User: My target is a DUF732 domain-containing protein from Mycobacterium sp. 1465703.0, possibly just one domain of it.

Target sequence: MEYVYDVMVRRHYNFANPDEAVKYGYGICDNLRGNASYAQIMGDVKRDVMPNDEFAANYLVSYAVNLLCPAQIWQLRNSAAGYQPPAQ

Starting nanobody: EVQLVESGGGLVQPGGSLRLSCVGSGRLSDHATFGWYRQAPGQEPEFLARINHYGSTTYADSVKGRFTISRDLAKSTVYLQMDYLKPEDTAVYYCNAFDEDPFLFAWGQGTQVTVSS

The predicted pose of the binder on its target:
Amino acid sequence: MEYVYDVMVRRHYNFANPDEAVKYGYGICDNLRGNASYAQIMGDVKRDVMPNDEFAANYLVSYAVNLLCPAQIWQLRNSAAGYQPPAQ
Amino acid sequence: EVQLVESGGGLVQPGGSLRLSCVGSGRLSDHATFGWYRQAPGQEPEFLARINHYGSTTYADSVKGRFTISRDLAKSTVYLQMDYLKPEDTAVYYCNAFDEDPFLFAWGQGTQVTVSS
């Protein structure tokens, strides 16, 4: 599975095993279907996993959605766009 | 910031072919993964194809055998060759890119493909 390679081999998060990494990734997908925003998911990831810098959190979120739930990509994209500019 | 621009959409008759292009402005890492997606009115977005930095490709079952993704790293361009087009392929087509760099989450604005007599 490409996701496991990208998350467990190319990066080293503190998941106990590949199955936990997959479960967590699908958990991101479920939250996105429940209308969690990119900012909320990034906050959750930074609390739940290590390393938890912005780079590591974004990598996990981006690869989970693009590889495990590509149908939710618009929900992620739209909430990420709203995250960047301050409201006027 | 990286921006992606799709082109090559248009009107085509059933059974026809189109080649979409997605050109990156700004510099994408050579580790980027590129994808093609589409959305028809009233439908959820659909994943079509993905090509990773090794050149390995993945296709949705709905388009496997009809669509081909390829990339030209030197031109920062990704292509989608679409053959044997059907009216059900009518949609706005989008490309994206994601890679190891933080906050790189690039999308195009879309190109319309219409398959109709």

What is the site like?

Expert: It is mostly helical. The target offers charged side chains at Glu2 and Arg10, polar ones at Asn58 and Asn66, and nonpolar surface at Tyr63, Leu67, Pro70, Ile73 and Trp74. Numbering is sequential along each chain, with no antibody scheme. All structures and outcomes here are computed predictions about the interface, not measurements.

User: What do T33N and Y54R do together?

Expert: The binder's Thr33, in CDR1, grazes target Tyr63, while its Tyr54, in CDR2, hydrogen-bonds to target Tyr5. The variant comes out ahead in the prediction and becomes the parent sequence, the best design so far, against which new variants are compared. Asn33 hydrogen-bonds to Tyr63, and Arg54 keeps the bond to Tyr5. The added bond may help, but neither change is isolated.

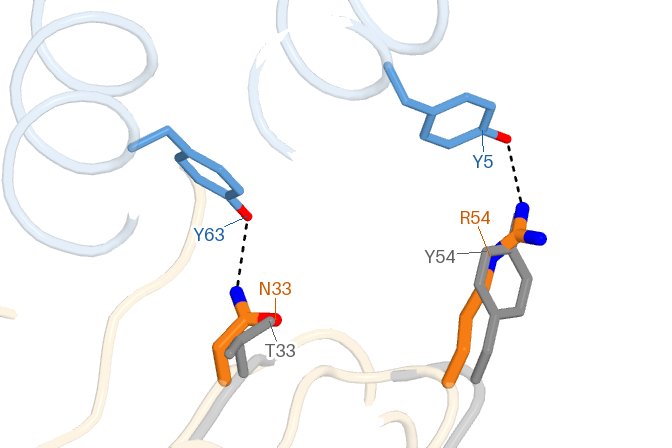
T33N and Y54R beside target Tyr5 and Tyr63, with old side chains gray, new ones orange and target residues blue. Here and below, any dashes link polar atoms that lie close in one sampled model; the text counts only contacts that most of the models share.

User: What about F98L?

Expert: Phe98, in CDR3, rests against target Tyr63 and Asn66. With leucine, the modelled interaction gets weaker, so the parent sequence stays. The variant cannot be placed reliably, but a flat ring plausibly covers this patch better than a smaller, branched chain.

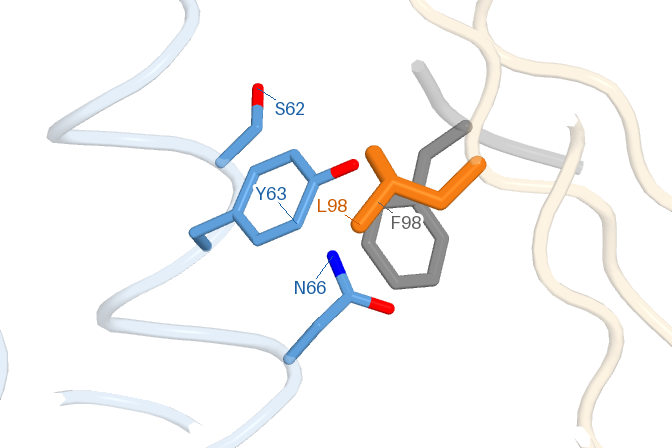
F98L beside target Ser62, Tyr63 and Asn66.

User: And N33I with F105Q?

Expert: The binder's Asn33 bonds to target Tyr63, and Phe105 in CDR3 lies against target Tyr38, Leu76 and Ala80. The prediction is about level, and neither change is kept. Ile33 meets target Glu2, while Gln105 finds no lasting partner. The binder shifts, gaining a salt bridge from Arg54 to Glu2 but losing Pro102's packing on target Phe55 and Asn58, so gains may offset losses.

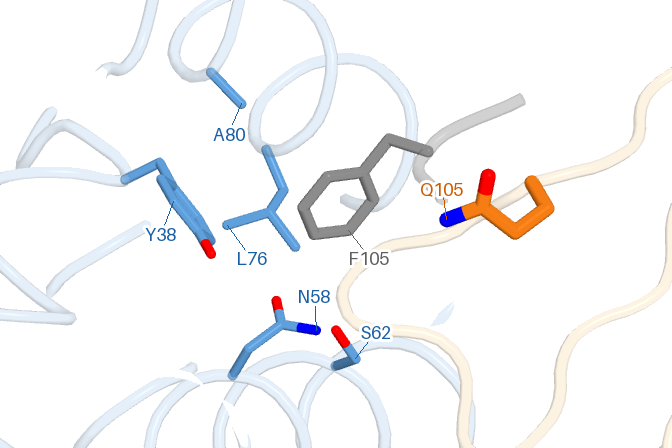
F105Q among target Tyr38, Leu76 and Ala80.

User: How do R50W and F98S fare?

Expert: Arg50, in CDR2, hydrogen-bonds to the backbone of target Asn66 and leans on Leu67; binder Phe98 covers target Tyr63 and Asn66. This pair falls far behind in the prediction and is dropped. No dependable arrangement emerges, though giving up both arginine's flexible reach and the ring at 98 could account for the result.

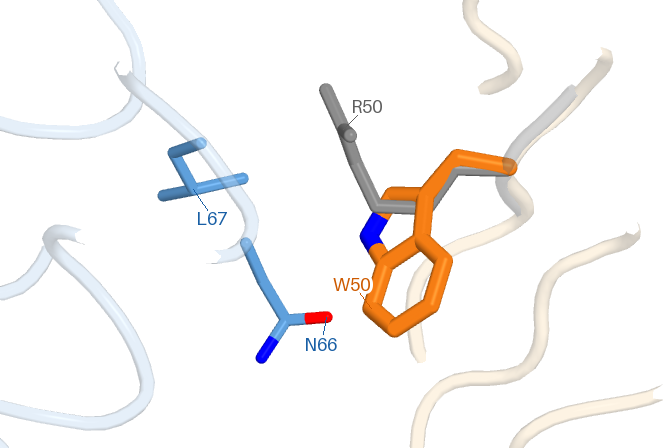
R50W overlaid on the parent sequence's pose, near target Asn66 and Leu67.

User: What happens with P102F?

Expert: Pro102, in CDR3, nestles against target Glu54, Phe55 and Asn58. The modelled interaction gets much weaker, so proline stays. The variant's placement is uncertain; perhaps a large ring fits poorly at this point in the loop.

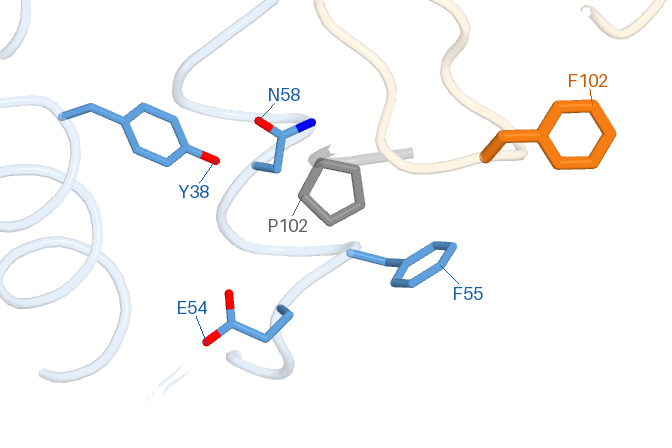
P102F overlaid on the parent sequence's pose, near target Glu54, Phe55 and Asn58.

User: And N96G?

Expert: Asn96, in CDR3, hydrogen-bonds to target Asn66. Glycine comes out behind in the prediction and is not kept. It has no side chain to make that bond, and packing is lost elsewhere, including between binder Tyr37 and target Pro70. The amide may help seat the surrounding surface.

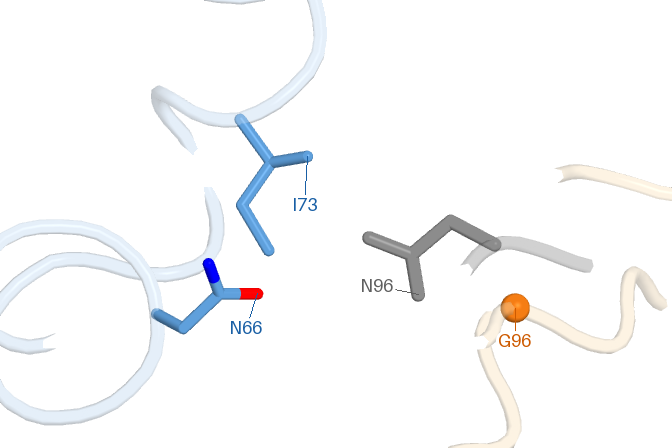
N96G beside target Asn66 and Ile73.

User: What does P102L do?

Expert: It replaces the binder proline that touches target Glu54, Phe55 and Asn58. The prediction puts it far behind, and the parent sequence stands. With no trustworthy pose, contacts cannot explain this, but extra hydrophobic bulk alone seems insufficient.

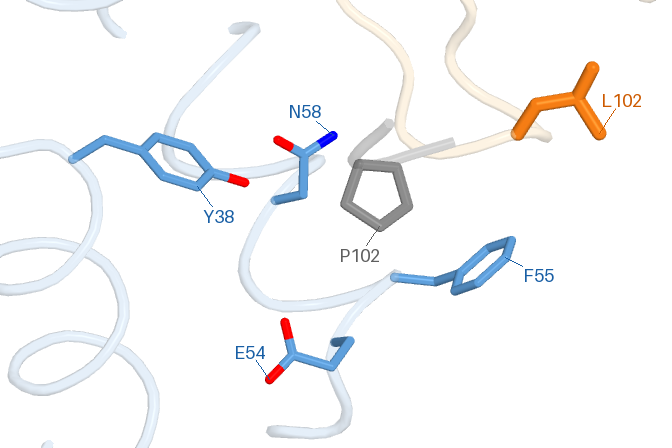
P102L overlaid on the parent sequence's pose, near target Glu54, Phe55 and Asn58.

User: How about R50Y with F105L?

Expert: Binder Arg50 holds target Asn66 and Leu67, while Phe105 contacts target Tyr38, Leu76 and Ala80. The modelled interaction weakens, and both changes are dropped. Tyr50 bonds to Asn66 and reaches target Pro70 and Ile73, and Leu105 meets target Arg77. However, binder Asn96 loses its bond to Asn66, and some framework packing disappears. The new contacts may come at the expense of more useful ones.

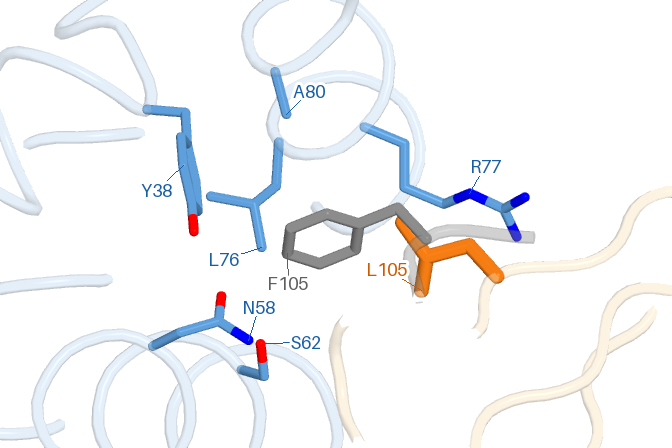
F105L among target Tyr38, Leu76, Arg77 and Ala80.

User: And D99F with F103I?

Expert: In CDR3, Asp99 brushes target Asn58 and Tyr63, and Phe103 lies on target Tyr83 and Pro85. The variant comes out behind in the prediction and is set aside. Neither new residue keeps a steady contact, and binder Glu100 loses a salt bridge to target Arg11, suggesting a disturbed loop.

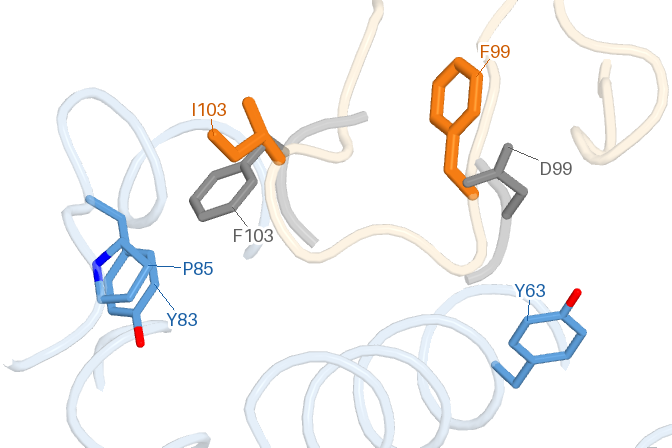
D99F and F103I with target Tyr63, Tyr83 and Pro85.

User: What about D101N?

Expert: Asp101, in CDR3, has a backbone hydrogen bond with target Asn58. The modelled interaction gets stronger, and D101N joins the parent sequence. Asn101 has no persistent target contact, while binder Asn52 gains packing against target Glu2. The contacts explain little, though removing a negative charge may suit a loop that passes near target Glu54.

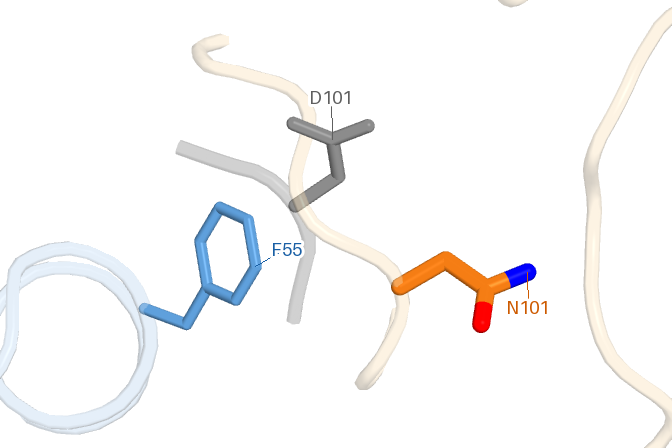
D101N beside target Phe55.

User: What follows from F34M with F98L?

Expert: Phe34, in CDR1, has no regular target partner, and Phe98 now covers target Tyr63, Asn66 and Leu67. The variant lands far behind in the prediction and is discarded. Met34 also lacks a partner. Leu98 keeps the ring's neighbours and adds a backbone bond to Tyr63, but binder Asn33 loses its own bond there. Leucine is already unfavorable alone, and methionine may also disturb the nanobody's interior.

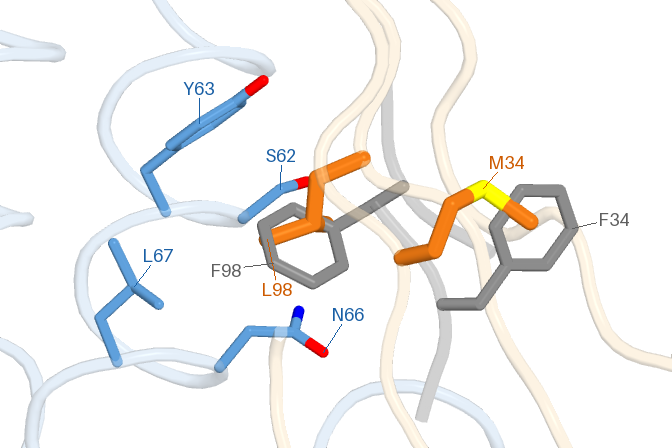
F34M and F98L with target Tyr63, Asn66 and Leu67.

User: And R50Q with D99E?

Expert: Binder Arg50 engages target Asn66 and Leu67, while Asp99 skims target Tyr63. A much weaker modelled interaction leaves the parent sequence unchanged. The new contacts are uncertain. Glutamine lacks arginine's length and charge, but the longer acid at 99 could contribute too.

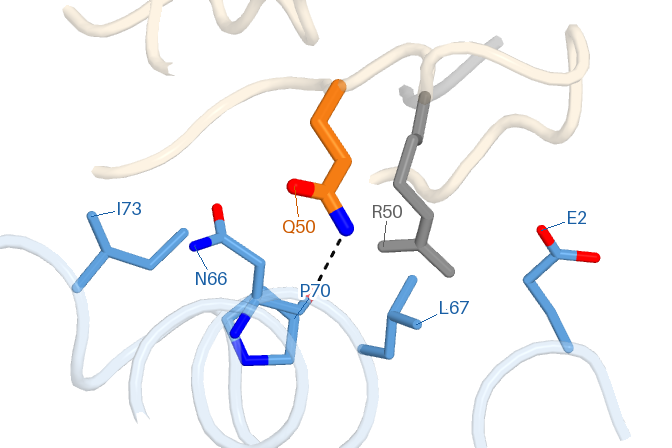
R50Q near target Glu2, Asn66 and Leu67.

User: How do E100Y and F105A fare?

Expert: Glu100, in CDR3, forms a salt bridge with target Arg10 and rests on Tyr59; binder Phe105 touches target Leu76 and Arg77. The pair comes out far behind in the prediction and is dropped. Tyr100 retains the Tyr59 contact without the salt bridge, and Ala105 makes no stable contact. Lost charge pairing is a plausible cause, despite new hydrogen bonds elsewhere.

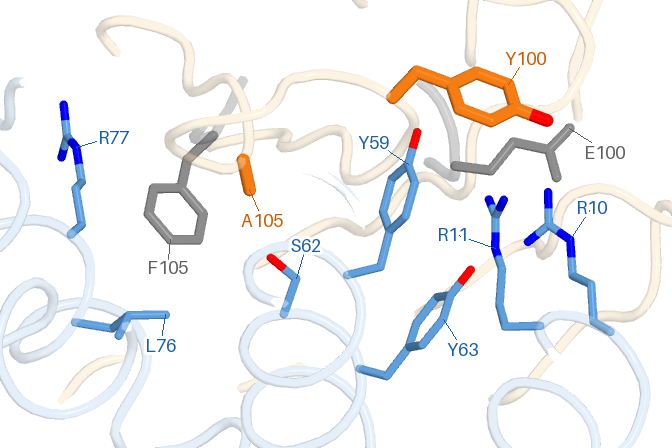
E100Y and F105A with target Arg10, Tyr59, Leu76 and Arg77.

User: What about N33I with P102I?

Expert: Binder Asn33 bonds to target Tyr63, and Pro102 sits against target Phe55. The modelled interaction gets much stronger, and both changes enter the parent sequence. Ile33 packs against target Glu2. Binder Ile102 and Leu104 form backbone hydrogen bonds with target Asn58, while Phe103 settles against target Glu54 and Asn58.

Replacing proline frees a backbone NH, but so do leucine and phenylalanine, which fall behind in an earlier parent sequence. Isoleucine's branching close to the backbone may favor a suitable loop shape, or Ile33 and Asn101 may be needed alongside it.

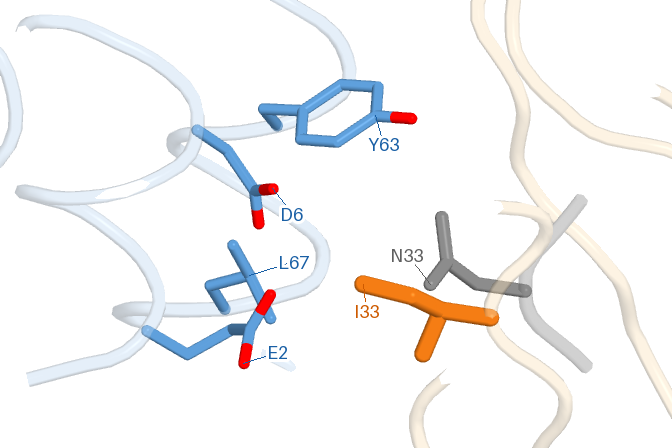
N33I among target Glu2, Asp6, Tyr63 and Leu67.

User: And H53P with D99V?

Expert: His53, in CDR2, only grazes target Tyr5, as binder Asp99 does target Tyr63. The prediction places this variant far behind, so it is not kept. No reliable pose shows why. Both residues may support loop shape, which proline in particular can distort.

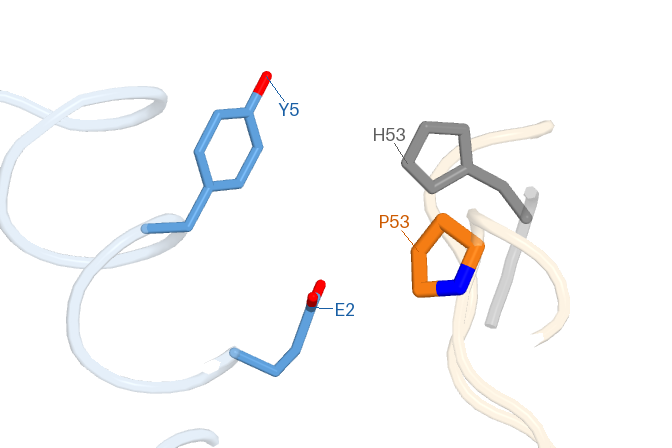
H53P beside target Glu2 and Tyr5.

User: What does F105A do alone?

Expert: Binder Phe105 now lies against target Ile73 and Arg77. The modelled interaction is essentially unchanged, and the parent sequence keeps phenylalanine. Ala105 just brushes target Asn66, so the ring seems dispensable here. That points toward E100Y as the costly change in the earlier pair, although the parent sequence differs.

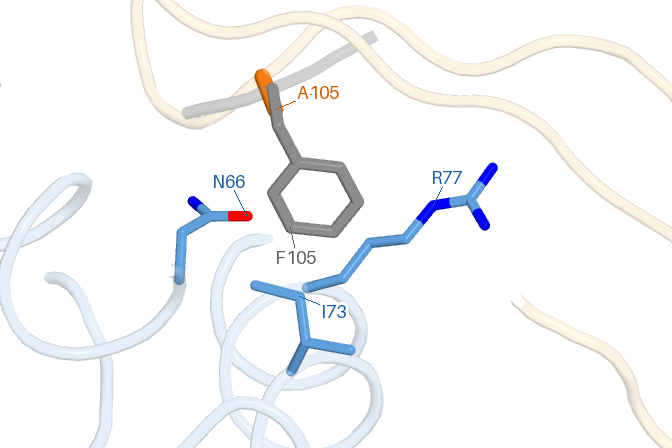
F105A near target Asn66, Ile73 and Arg77.

User: And I102H?

Expert: Binder Ile102 has a backbone bond with target Asn58. Histidine makes the modelled interaction much weaker and is rejected. It hardly reaches Asn58, and although binder Phe103 picks up a backbone bond there, Ile33 loses target Glu2 and Asn96 loses its bond to target Asn66. The side chain at 102 probably influences how the whole loop sits.

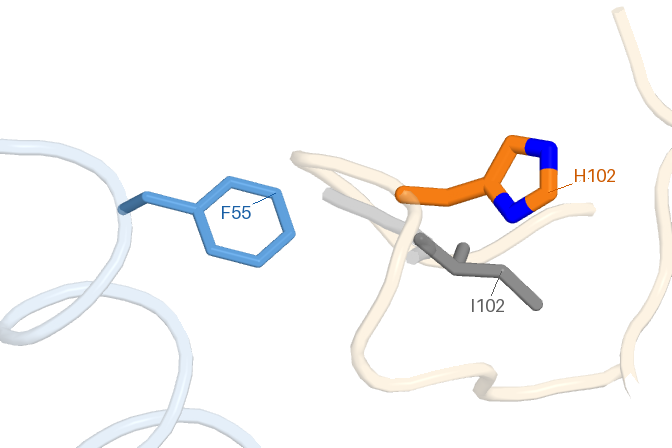
I102H beside target Phe55.

User: How about R50S with R54I?

Expert: Binder Arg50 contacts target Asn66 and Leu67, and Arg54 forms a salt bridge with target Glu2. The variant comes out far behind in the prediction, so both arginines stay. Neither replacement holds a contact, and binder Ile102 loses its bond to target Asn58. Short, neutral side chains presumably cannot supply the same reach or charge.

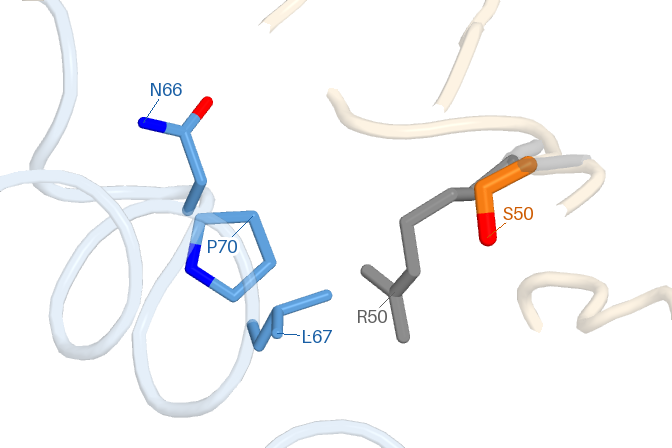
R50S near target Asn66, Leu67 and Pro70.

User: And I102F with F105S?

Expert: Binder Ile102 bonds to target Asn58, and Phe105 rests on target Ile73 and Arg77. The modelled interaction gets weaker, and neither change is kept. Ser105 hydrogen-bonds to target Asn66, but Phe102 only skims Asn58, and binder Leu104 loses a backbone bond to target Ser62. A ring at 102 again seems a poor fit, though serine may share responsibility.

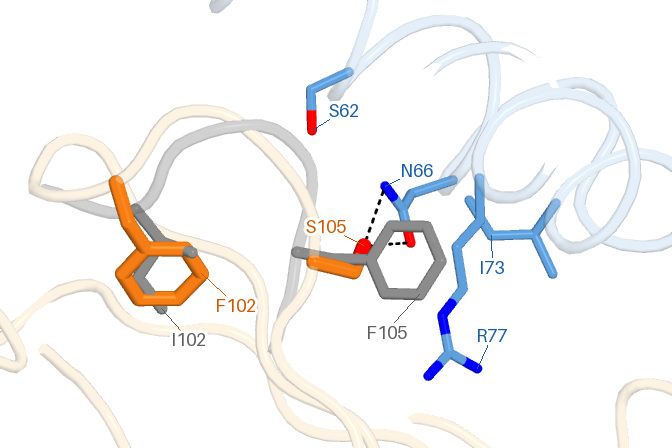
I102F and F105S with target Ser62, Asn66, Ile73 and Arg77.

User: Which design is best overall?

Expert: The one carrying T33I, Y54R, D101N and P102I relative to the start. It comes out far ahead of that nanobody, with a confidently predicted interface.

Its sequence: EVQLVESGGGLVQPGGSLRLSCVGSGRLSDHAIFGWYRQAPGQEPEFLARINHRGSTTYADSVKGRFTISRDLAKSTVYLQMDYLKPEDTAVYYCNAFDENIFLFAWGQGTQVTVSS

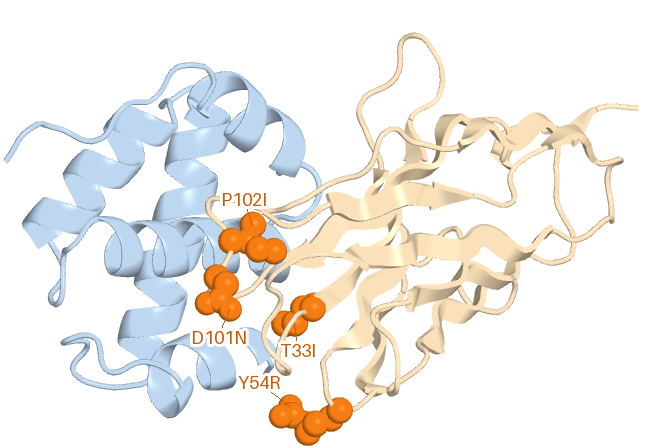
The final complex, with the target pale blue, the binder pale orange and side chains that differ from the start as orange spheres.

User: What does this target want from a binder?

Expert: The predictions favor an aromatic ring at binder position 98 over target Tyr63, Asn66 and Leu67, with binder Arg50 and Asn96 hydrogen-bonding to Asn66. They favor complementary charges nearby: Arg54 for target Glu2, and Glu100 for target Arg10 and Arg11. They also favor neutral Asn101, and Ile102 together with Ile33, a combination in which CDR3 makes backbone bonds with target Asn58 and Ser62. Framework Tyr37, Pro45, Phe47, Tyr94 and Trp107 cover the target's nonpolar patch around Pro70 and Trp74, though no variant tests them.

The predictions disfavor leucine at 98, glycine at 96, and rings or leucine at 102. Every pair that replaces Arg50 or Asp99 also falls behind, even though Asp99 scarcely meets the target. Binder position 105 looks more tolerant, since alanine there leaves the prediction about level.